Mutating a nanobody against ribonuclease VapC

The target was ribonuclease VapC from Actinomycetes, possibly a single domain of the protein.

Target sequence: MRQEQFLVDASALVRLTRDDTAIEMWGRQLTAGLLAVCPVTELEILYSARSPAHRDELRTLLREAFTGVLVPDRVWERAADVQAAMTDRGTHRSAGPVDLLVAACAELLDLTLLHYDADFDAVAVVTGQRTRWLAEPGSIA

Starting nanobody (VHH, 114 residues): QVQLVESGGGLVQVGGSLRLSCVVSGSISAIIFMGWYRQAPGKRREMVADIFIDGSIKYAGSVKGRFTISRDNAKKTSYLQMNNVKPEDTGVYYCRLFGRNDYWGQGTQVTVSS

Predicted starting complex, target first:
Amino acid sequence: MRQEQFLVDASALVRLTRDDTAIEMWGRQLTAGLLAVCPVTELEILYSARSPAHRDELRTLLREAFTGVLVPDRVWERAADVQAAMTDRGTHRSAGPVDLLVAACAELLDLTLLHYDADFDAVAVVTGQRTRWLAEPGSIA
Amino acid sequence: QVQLVESGGGLVQVGGSLRLSCVVSGSISAIIFMGWYRQAPGKRREMVADIFIDGSIKYAGSVKGRFTISRDNAKKTSYLQMNNVKPEDTGVYYCRLFGRNDYWGQGTQVTVSS
Repeated sequence: MRQEQFLVDASALVRLTRDDTAIEMWGRQLTAGLLAVCPVTELEILYSARSPAHRDELRTLLREAFTGVLVPDRVWERAADVQAAMTDRGTHRSAGPVDLLVAACAELLDLTLLHYDADFDAVAVVTGQRTRWLAEPGSIA
Repeated sequence: QVQLVESGGGLVQVGGSLRLSCVVSGSISAIIFMGWYRQAPGKRREMVADIFIDGSIKYAGSVKGRFTISRDNAKKTSYLQMNNVKPEDTGVYYCRLFGRNDYWGQGTQVTVSS
């Protein structure tokens, strides 16, 4: 049996790098290599760097502490299909383009999407993909 | 191999100050935070202060305003400045380095006397 693997969205990743409770809850999965990060999220995290040295620290964290995955070829097509389906339901403004790409990465790779952002609940209504809140909504900052 | 060595513990009078240091040796991988934890006799080890890779800092409510955590990346050193110490600050203080791995120091005793 395979252990469950997660694709970590920026909303969860930020908290894993700054919140003791999140680390206590997920630290075992991190050290076991079960928390993956895709390039879309890597770009999103590195956007927040305050200096070249800080960027290097963040890049080292992303590449060495987390498990890297590649963006599947069909991610753009799938993200567009999901956006169209959300539009049919009137919920398309609930998830931005980056969220759609990350959700599509997780879905196409068959990884549970680990997040702390209710927007992914709206995505999952359309896709049926597995999602997991990092912690109870509102329980961490 | 990675080692964390605490120093600066000892006896301090109520209201006094003490500075703890933690030197990291060895080749380390990615770090999420460096921190200080303490354990009083008969109690669980508790967080005192963590300084995260993004520079954000968290303190236990019981030490906020009295203790200050800092780090010197060039020296691979973490500091805990303890001011206005109280009897309840007595315990063994441990340095922690968490990321891909979870490393702990051996601990240094702090005893606050009246």

The starting design had no reliable modelled position on the target. All structures and binding effects here were computed, and none was measured. Residues are numbered sequentially along each chain, without an antibody numbering scheme. Every mutation was in the nanobody and was made on the best design so far.

Step 1 made Ser29→Arg + Arg100→Ser, in CDR1 and CDR3, and once both were in the sequence, predicted affinity was higher. The nanobody now had a defined pose. Arg29 lay against target Glu64, forming a salt bridge with it and a hydrogen bond to its backbone, while Ser100 grazed target Thr31, Glu64 and Ala65. This step alone could not show which mutation mattered. Both were carried forward.

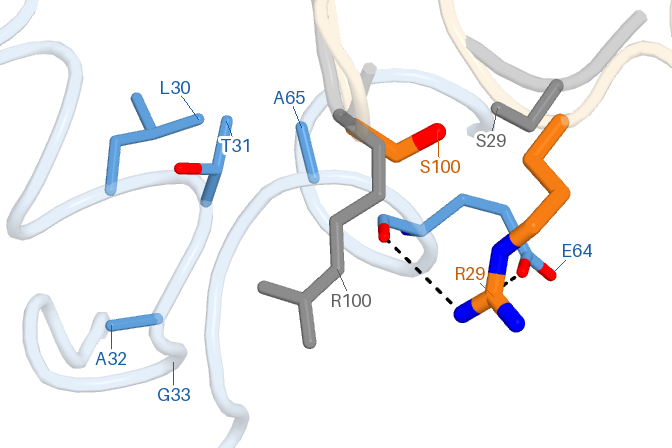
Ser29→Arg + Arg100→Ser near target Thr31, Glu64 and Ala65, with old side chains gray, new ones orange and target residues blue. Only one of the repeated predictions is pictured each time, with dashes for its possible hydrogen bonds; the discussion ignores those that don't recur across predictions.

In step 2, with Phe52→Glu in CDR2, predicted binding came out far weaker than for the best design so far. The ring had rested on target Thr17, Arg18, Asp19 and Asp20, and the variant had no dependable pose. Glutamate probably gave up a broad packing surface while bringing negative charge close to two aspartates. Phe52 stayed.

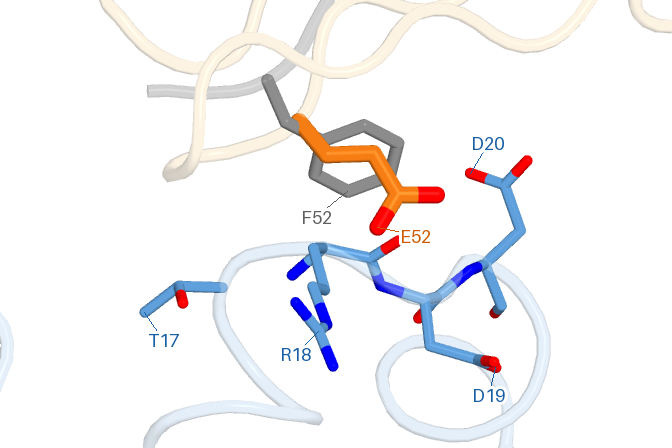
Phe52→Glu, overlaid on the earlier pose, with target Thr17, Arg18, Asp19 and Asp20.

Step 3 tried Ser56→Glu + Phe98→Asn, after which modelled binding moved sharply downward. Ser56 in CDR2 had only brushed target Arg18, whereas Phe98 in CDR3 had packed against target Ile23, Gly27 and Thr31. The variant could not be placed reliably. Losing a ring from that largely nonpolar helix face was a plausible cause, but the mutations were not separated, and both were dropped.

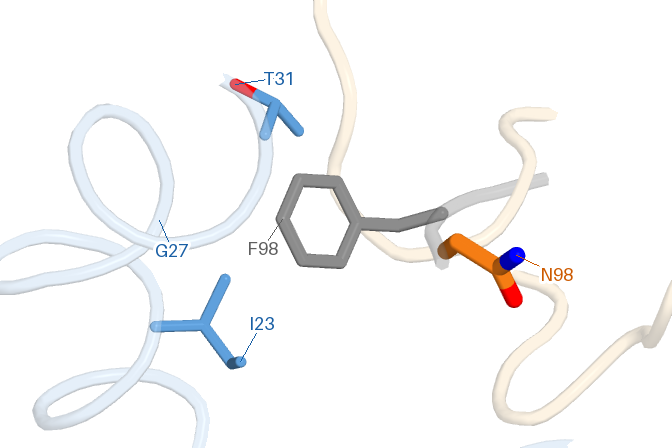
Phe98→Asn, overlaid on the earlier pose, with target Ile23, Gly27 and Thr31.

In step 4, Asp54→Pro in the binder's CDR2 was predicted to weaken binding greatly. The backbone of Asp54 had hydrogen-bonded to target Arg50, and with proline the pose became uncertain. Proline removes a negative charge and restricts the backbone, either of which might have unsettled this loop. It was not kept.

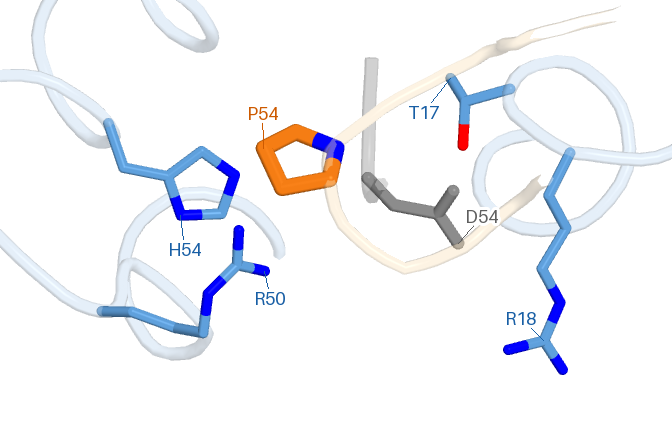
Asp54→Pro, overlaid on the earlier pose, with target Arg18, Arg50 and His54.

Once Ala30→Ser was made in CDR1 in step 5, the computed interaction was severely undermined. The alanine had sat against target Leu61, Glu64 and Ala65, and the serine variant had no trustworthy pose. The contacts did not explain so large an effect from one added hydroxyl. Ala30 was retained.

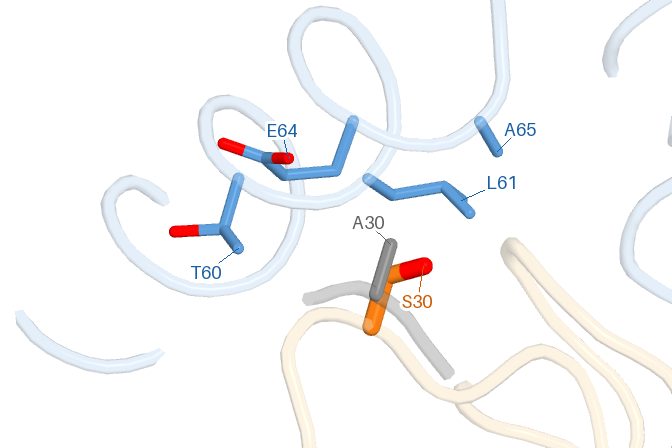
Ala30→Ser with target Thr60, Leu61, Glu64 and Ala65.

Step 6 put Ala30→Trp + Ile32→Gln into CDR1, and predicted affinity was much lower. Ala30 had fitted against target Leu61, Glu64 and Ala65, and Ile32 against target Thr17, Ile23 and Leu61. No clear pose remained. Tryptophan may have been too bulky for its site, or glutamine too polar for its mostly hydrophobic neighbors. The pair was discarded.

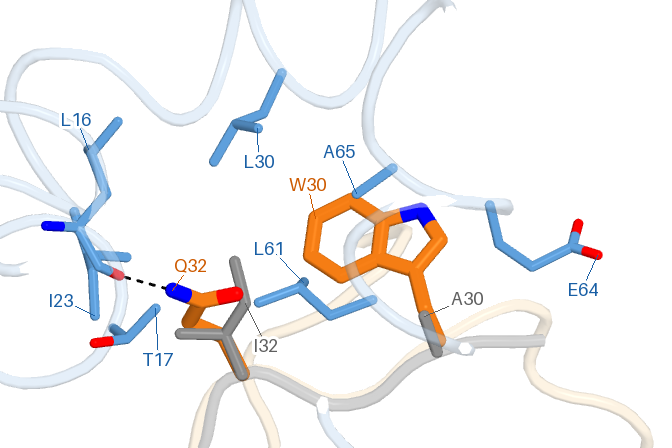
Ala30→Trp + Ile32→Gln with target Thr17, Ile23, Leu61, Glu64 and Ala65.

In step 7, with Asp54→Lys, computed binding came out weaker. The pose that had allowed the backbone hydrogen bond to target Arg50 was again in doubt. Lysine leaves the backbone free, unlike proline, so the two results together suggested a role for the aspartate side chain, whose charge would suit the nearby target Arg18 and Arg50. Asp54 stayed.

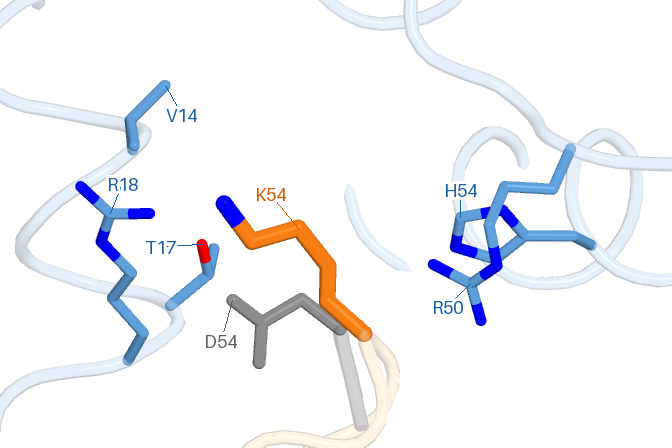
Asp54→Lys, overlaid on the earlier pose, with target Arg18, Arg50 and His54.

Step 8 combined Ile32→Leu + Phe52→Val, and modelled binding fell steeply. Ile32 had lain against target Thr17, Ile23 and Leu61, and Phe52 along the target stretch from Thr17 to Asp20, but the variant found no settled position. Both replacements were hydrophobic, so size or shape presumably mattered at one site or both: leucine branches differently from isoleucine, and valine covers much less than a phenyl ring. Neither was kept.

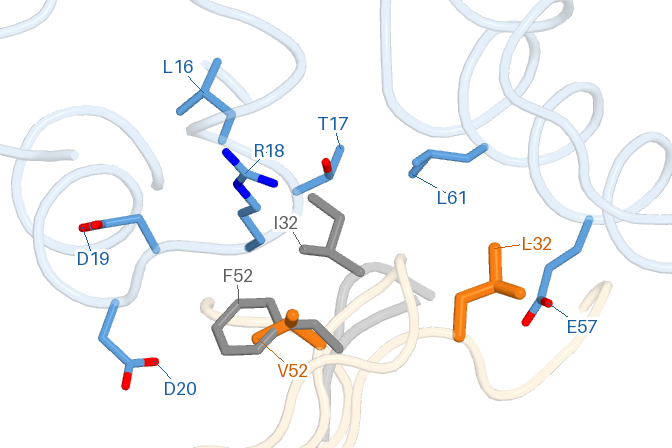
Ile32→Leu + Phe52→Val, overlaid on the earlier pose, with target Thr17, Arg18, Asp19, Asp20 and Leu61.

In step 9, the reversion Arg29→Ser was predicted to leave binding about as it was. The salt bridge, hydrogen bond and packing with target Glu64 shrank to a light touch, at no evident cost. This variant differed from the start only by Arg100→Ser, which therefore appeared to account for the gain in step 1. Arginine at 100 may have been too long or too charged for its surroundings. The best design so far kept Arg29.

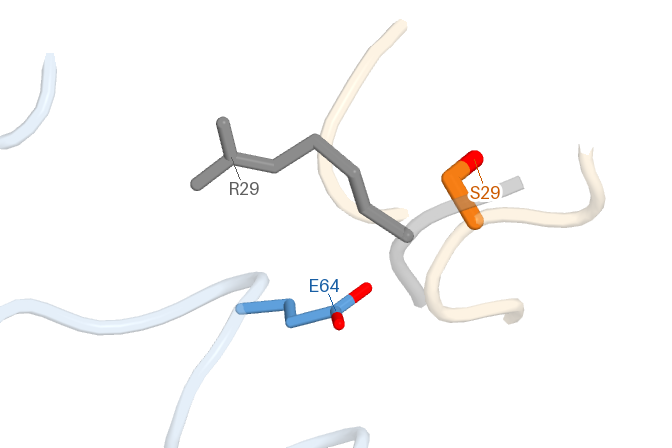
Arg29→Ser beside target Glu64.

Once Ile31→Tyr + Phe98→His were made in step 10, the modelled interaction was roughly preserved. Position 31 in CDR1 only skimmed target Leu61 with either residue. His98 still packed on target Ile23 but lost Gly27 and Thr31. Elsewhere, binder Ala30 gained contact with target Thr60, and binder Phe33 and Asp50 with target Asp20, which may have offset the loss. The pair was not adopted.

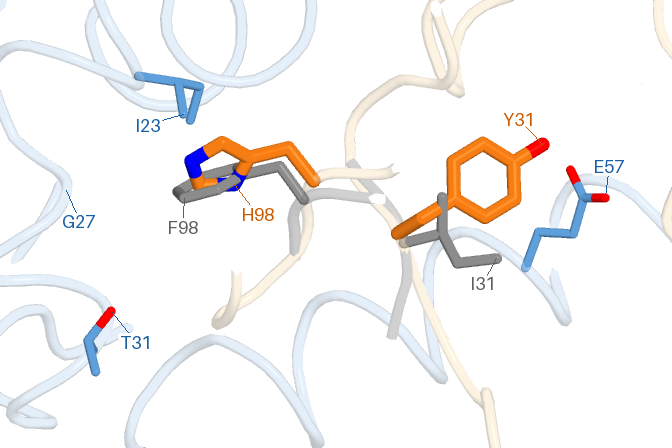
Ile31→Tyr + Phe98→His with target Ile23, Gly27, Thr31 and Glu57.

Step 11 introduced Phe33→Met in CDR1, and predicted affinity was higher. Phe33 had packed against target Ile23, whereas methionine hardly reached it, and binder Ile32 also lost its contact with that residue. These losses did not explain the gain, although a slimmer, flexible side chain might have let the loops settle more easily. Met33 was carried forward.

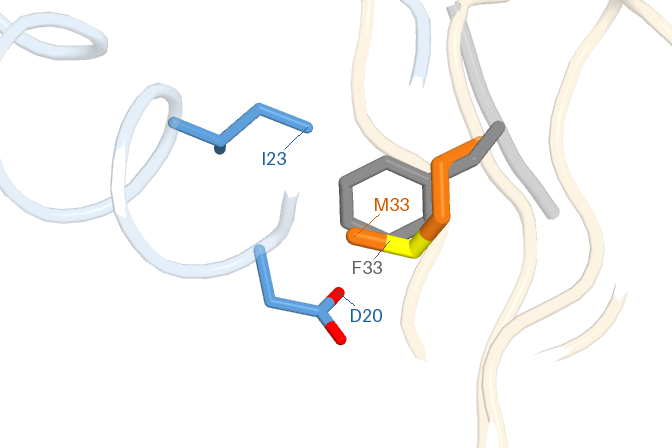
Phe33→Met with target Asp20 and Ile23.

In step 12, with Ser100→Asn + Asp102→Gly in CDR3, predicted binding came out much weaker. Ser100 had lightly touched target Thr31, Glu64 and Ala65, and Asp102 only Thr31, yet the pose became unreliable. Such faint contacts said little about the cause. Asparagine may have crowded the site, or glycine may have loosened the loop. Both were dropped.

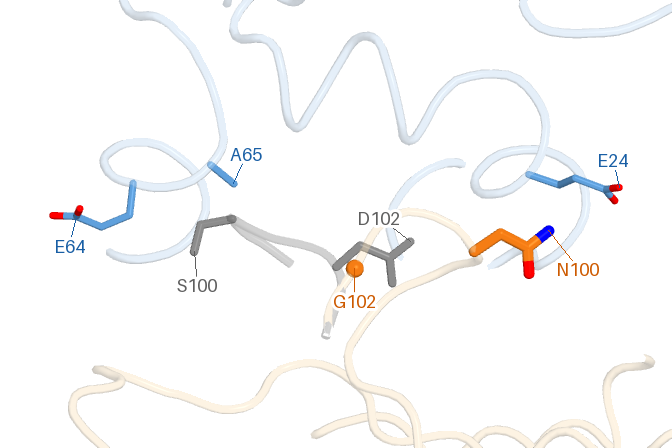
Ser100→Asn + Asp102→Gly, overlaid on the earlier pose, with target Glu24, Glu64 and Ala65.

Step 13 tried Asp54→Ser + Ser100→Leu, and computed binding moved far downward. In the best design so far, Asp54 formed a salt bridge with target Arg18 as well as its backbone hydrogen bond to target Arg50, while Ser100 just reached target Thr31, Glu64 and Ala65. The variant lacked a credible pose. The lost charge at 54 and the added bulk at 100 were both possible causes, and neither mutation was kept.

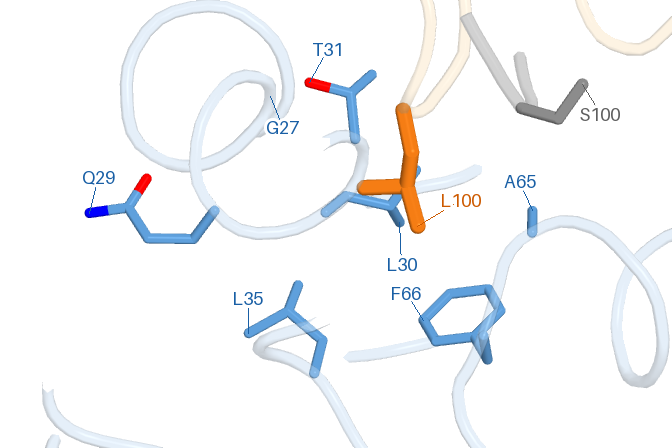
Ser100→Leu, overlaid on the earlier pose, with target Leu30, Thr31, Ala65 and Phe66.

In step 14, Ile31→Val + Ser100→Pro in the binder were predicted to strengthen binding. Position 31 had no persistent target contact before or after. Pro100 packed against target Glu64 and Ala65, which serine had only grazed, and the backbone of binder Ala30 gained a hydrogen bond to target Glu64. A compact, rigid proline could plausibly fill this spot and steady CDR3, though an indirect contribution from valine was not excluded. Both were carried forward.

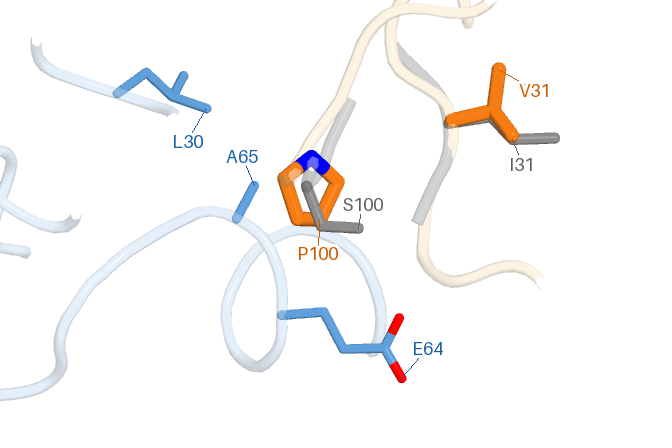
Ile31→Val + Ser100→Pro with target Leu30, Glu64 and Ala65.

Once Arg29→Tyr + Phe98→Ala were made in step 15, the predicted interaction was badly undermined. Arg29 had rested on target Glu64, and Phe98 on target Ile23, Gly27 and Thr31. The variant had no secure placement. Since Arg29 had been dispensable earlier, removal of the ring at 98 was the likelier cause, but tyrosine at 29 was never tested alone. The pair was discarded.

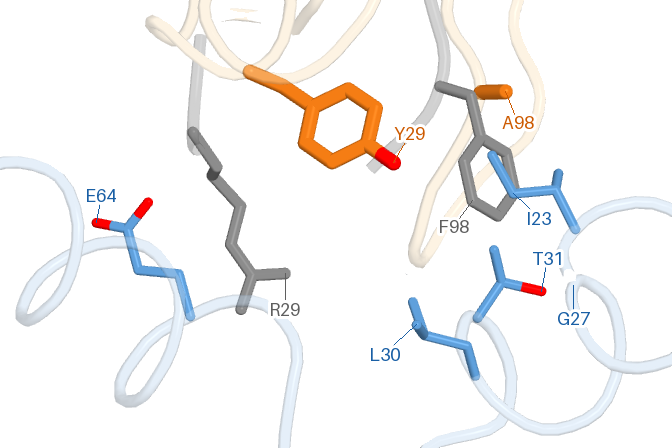
Arg29→Tyr + Phe98→Ala, overlaid on the earlier pose, with target Ile23, Gly27, Thr31 and Glu64.

Step 16 repeated Ala30→Ser, and predicted affinity was higher. Serine kept alanine's packing on target Leu61 and its backbone hydrogen bond to target Glu64, gave up target Thr60, and added a side-chain hydrogen bond to Glu64. Binder Ile32 lost contact with target Leu30, and binder Ile53 with target Leu61. The same mutation had been strongly unfavorable in step 5, before Val31, Met33 and Pro100 were present. Those changes may have positioned CDR1 so that the hydroxyl could find a partner. Ser30 was kept.

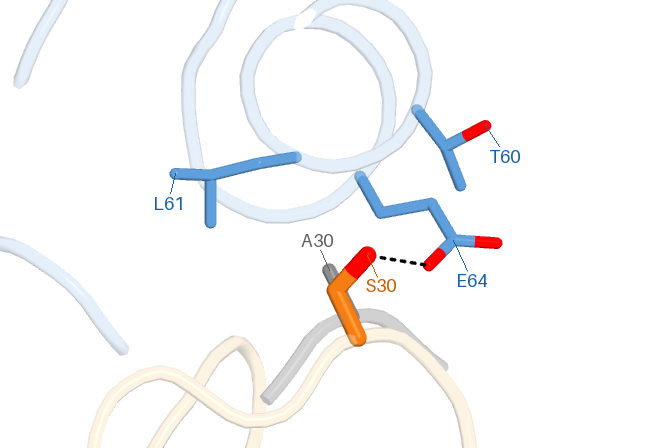
Ala30→Ser with target Thr60, Leu61 and Glu64.

In step 17, with Phe52→Asn, modelled binding came out far weaker. The ring had covered target Arg18, Asp19, Asp20 and Ile23, and without it the pose was no longer reliable. Asparagine is neutral, so charge repulsion could not account for every loss at this position. The missing ring was the likelier common cause, and Phe52 stayed.

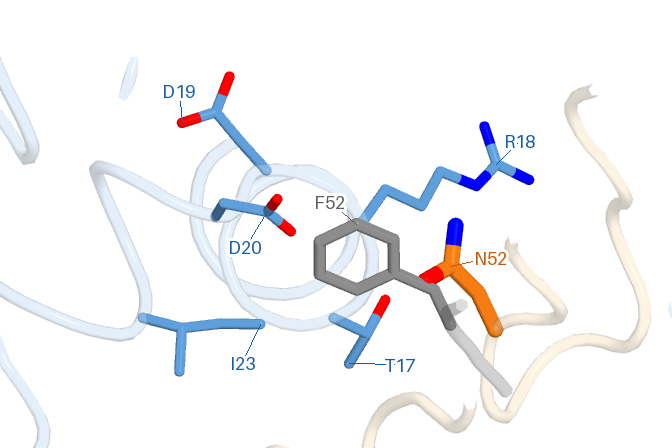
Phe52→Asn with target Arg18, Asp19, Asp20 and Ile23.

The best design overall was the one from step 16, carrying Ser29→Arg + Ala30→Ser + Ile31→Val + Phe33→Met + Arg100→Pro. It had a confidently modelled interface and was predicted to bind far better than the start.

Final sequence: QVQLVESGGGLVQVGGSLRLSCVVSGSIRSVIMMGWYRQAPGKRREMVADIFIDGSIKYAGSVKGRFTISRDNAKKTSYLQMNNVKPEDTGVYYCRLFGPNDYWGQGTQVTVSS

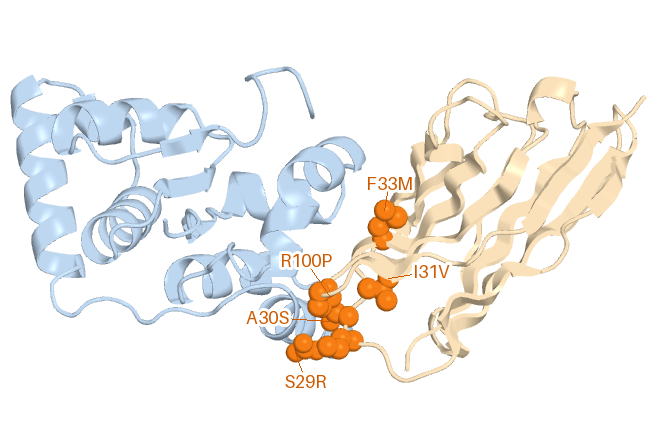
The whole final complex, with the target pale blue, the binder pale orange and side chains that differ from the start as orange spheres.

For this target, the predictions favored two rings on the binder: Phe52 over the target's Arg18 to Asp20 loop and Ile23, and Phe98 on target Ile23, Gly27 and Thr31. Histidine was tolerated at 98 in one paired change. Hydrophobic Ile32 lay against target Thr17 and Leu61, and Ile53 against target Glu57. Around target Glu64 and Ala65, the predictions favored compact residues, with proline at 100 and serine at 30, the latter only after the changes at 31, 33 and 100. They also preferred methionine to phenylalanine at 33, while Arg29 appeared optional. Binder Asp50 sat near the like-charged target Asp20, but no replacement was tried.

The predictions argued against removing either ring and against long or bulky side chains at 30 and 100, although much of that evidence came from paired mutations. They also favored leaving Ile32 and Asp54 alone. Asp54 was not among the final design's contacts, yet every variant that replaced it was predicted to bind less well.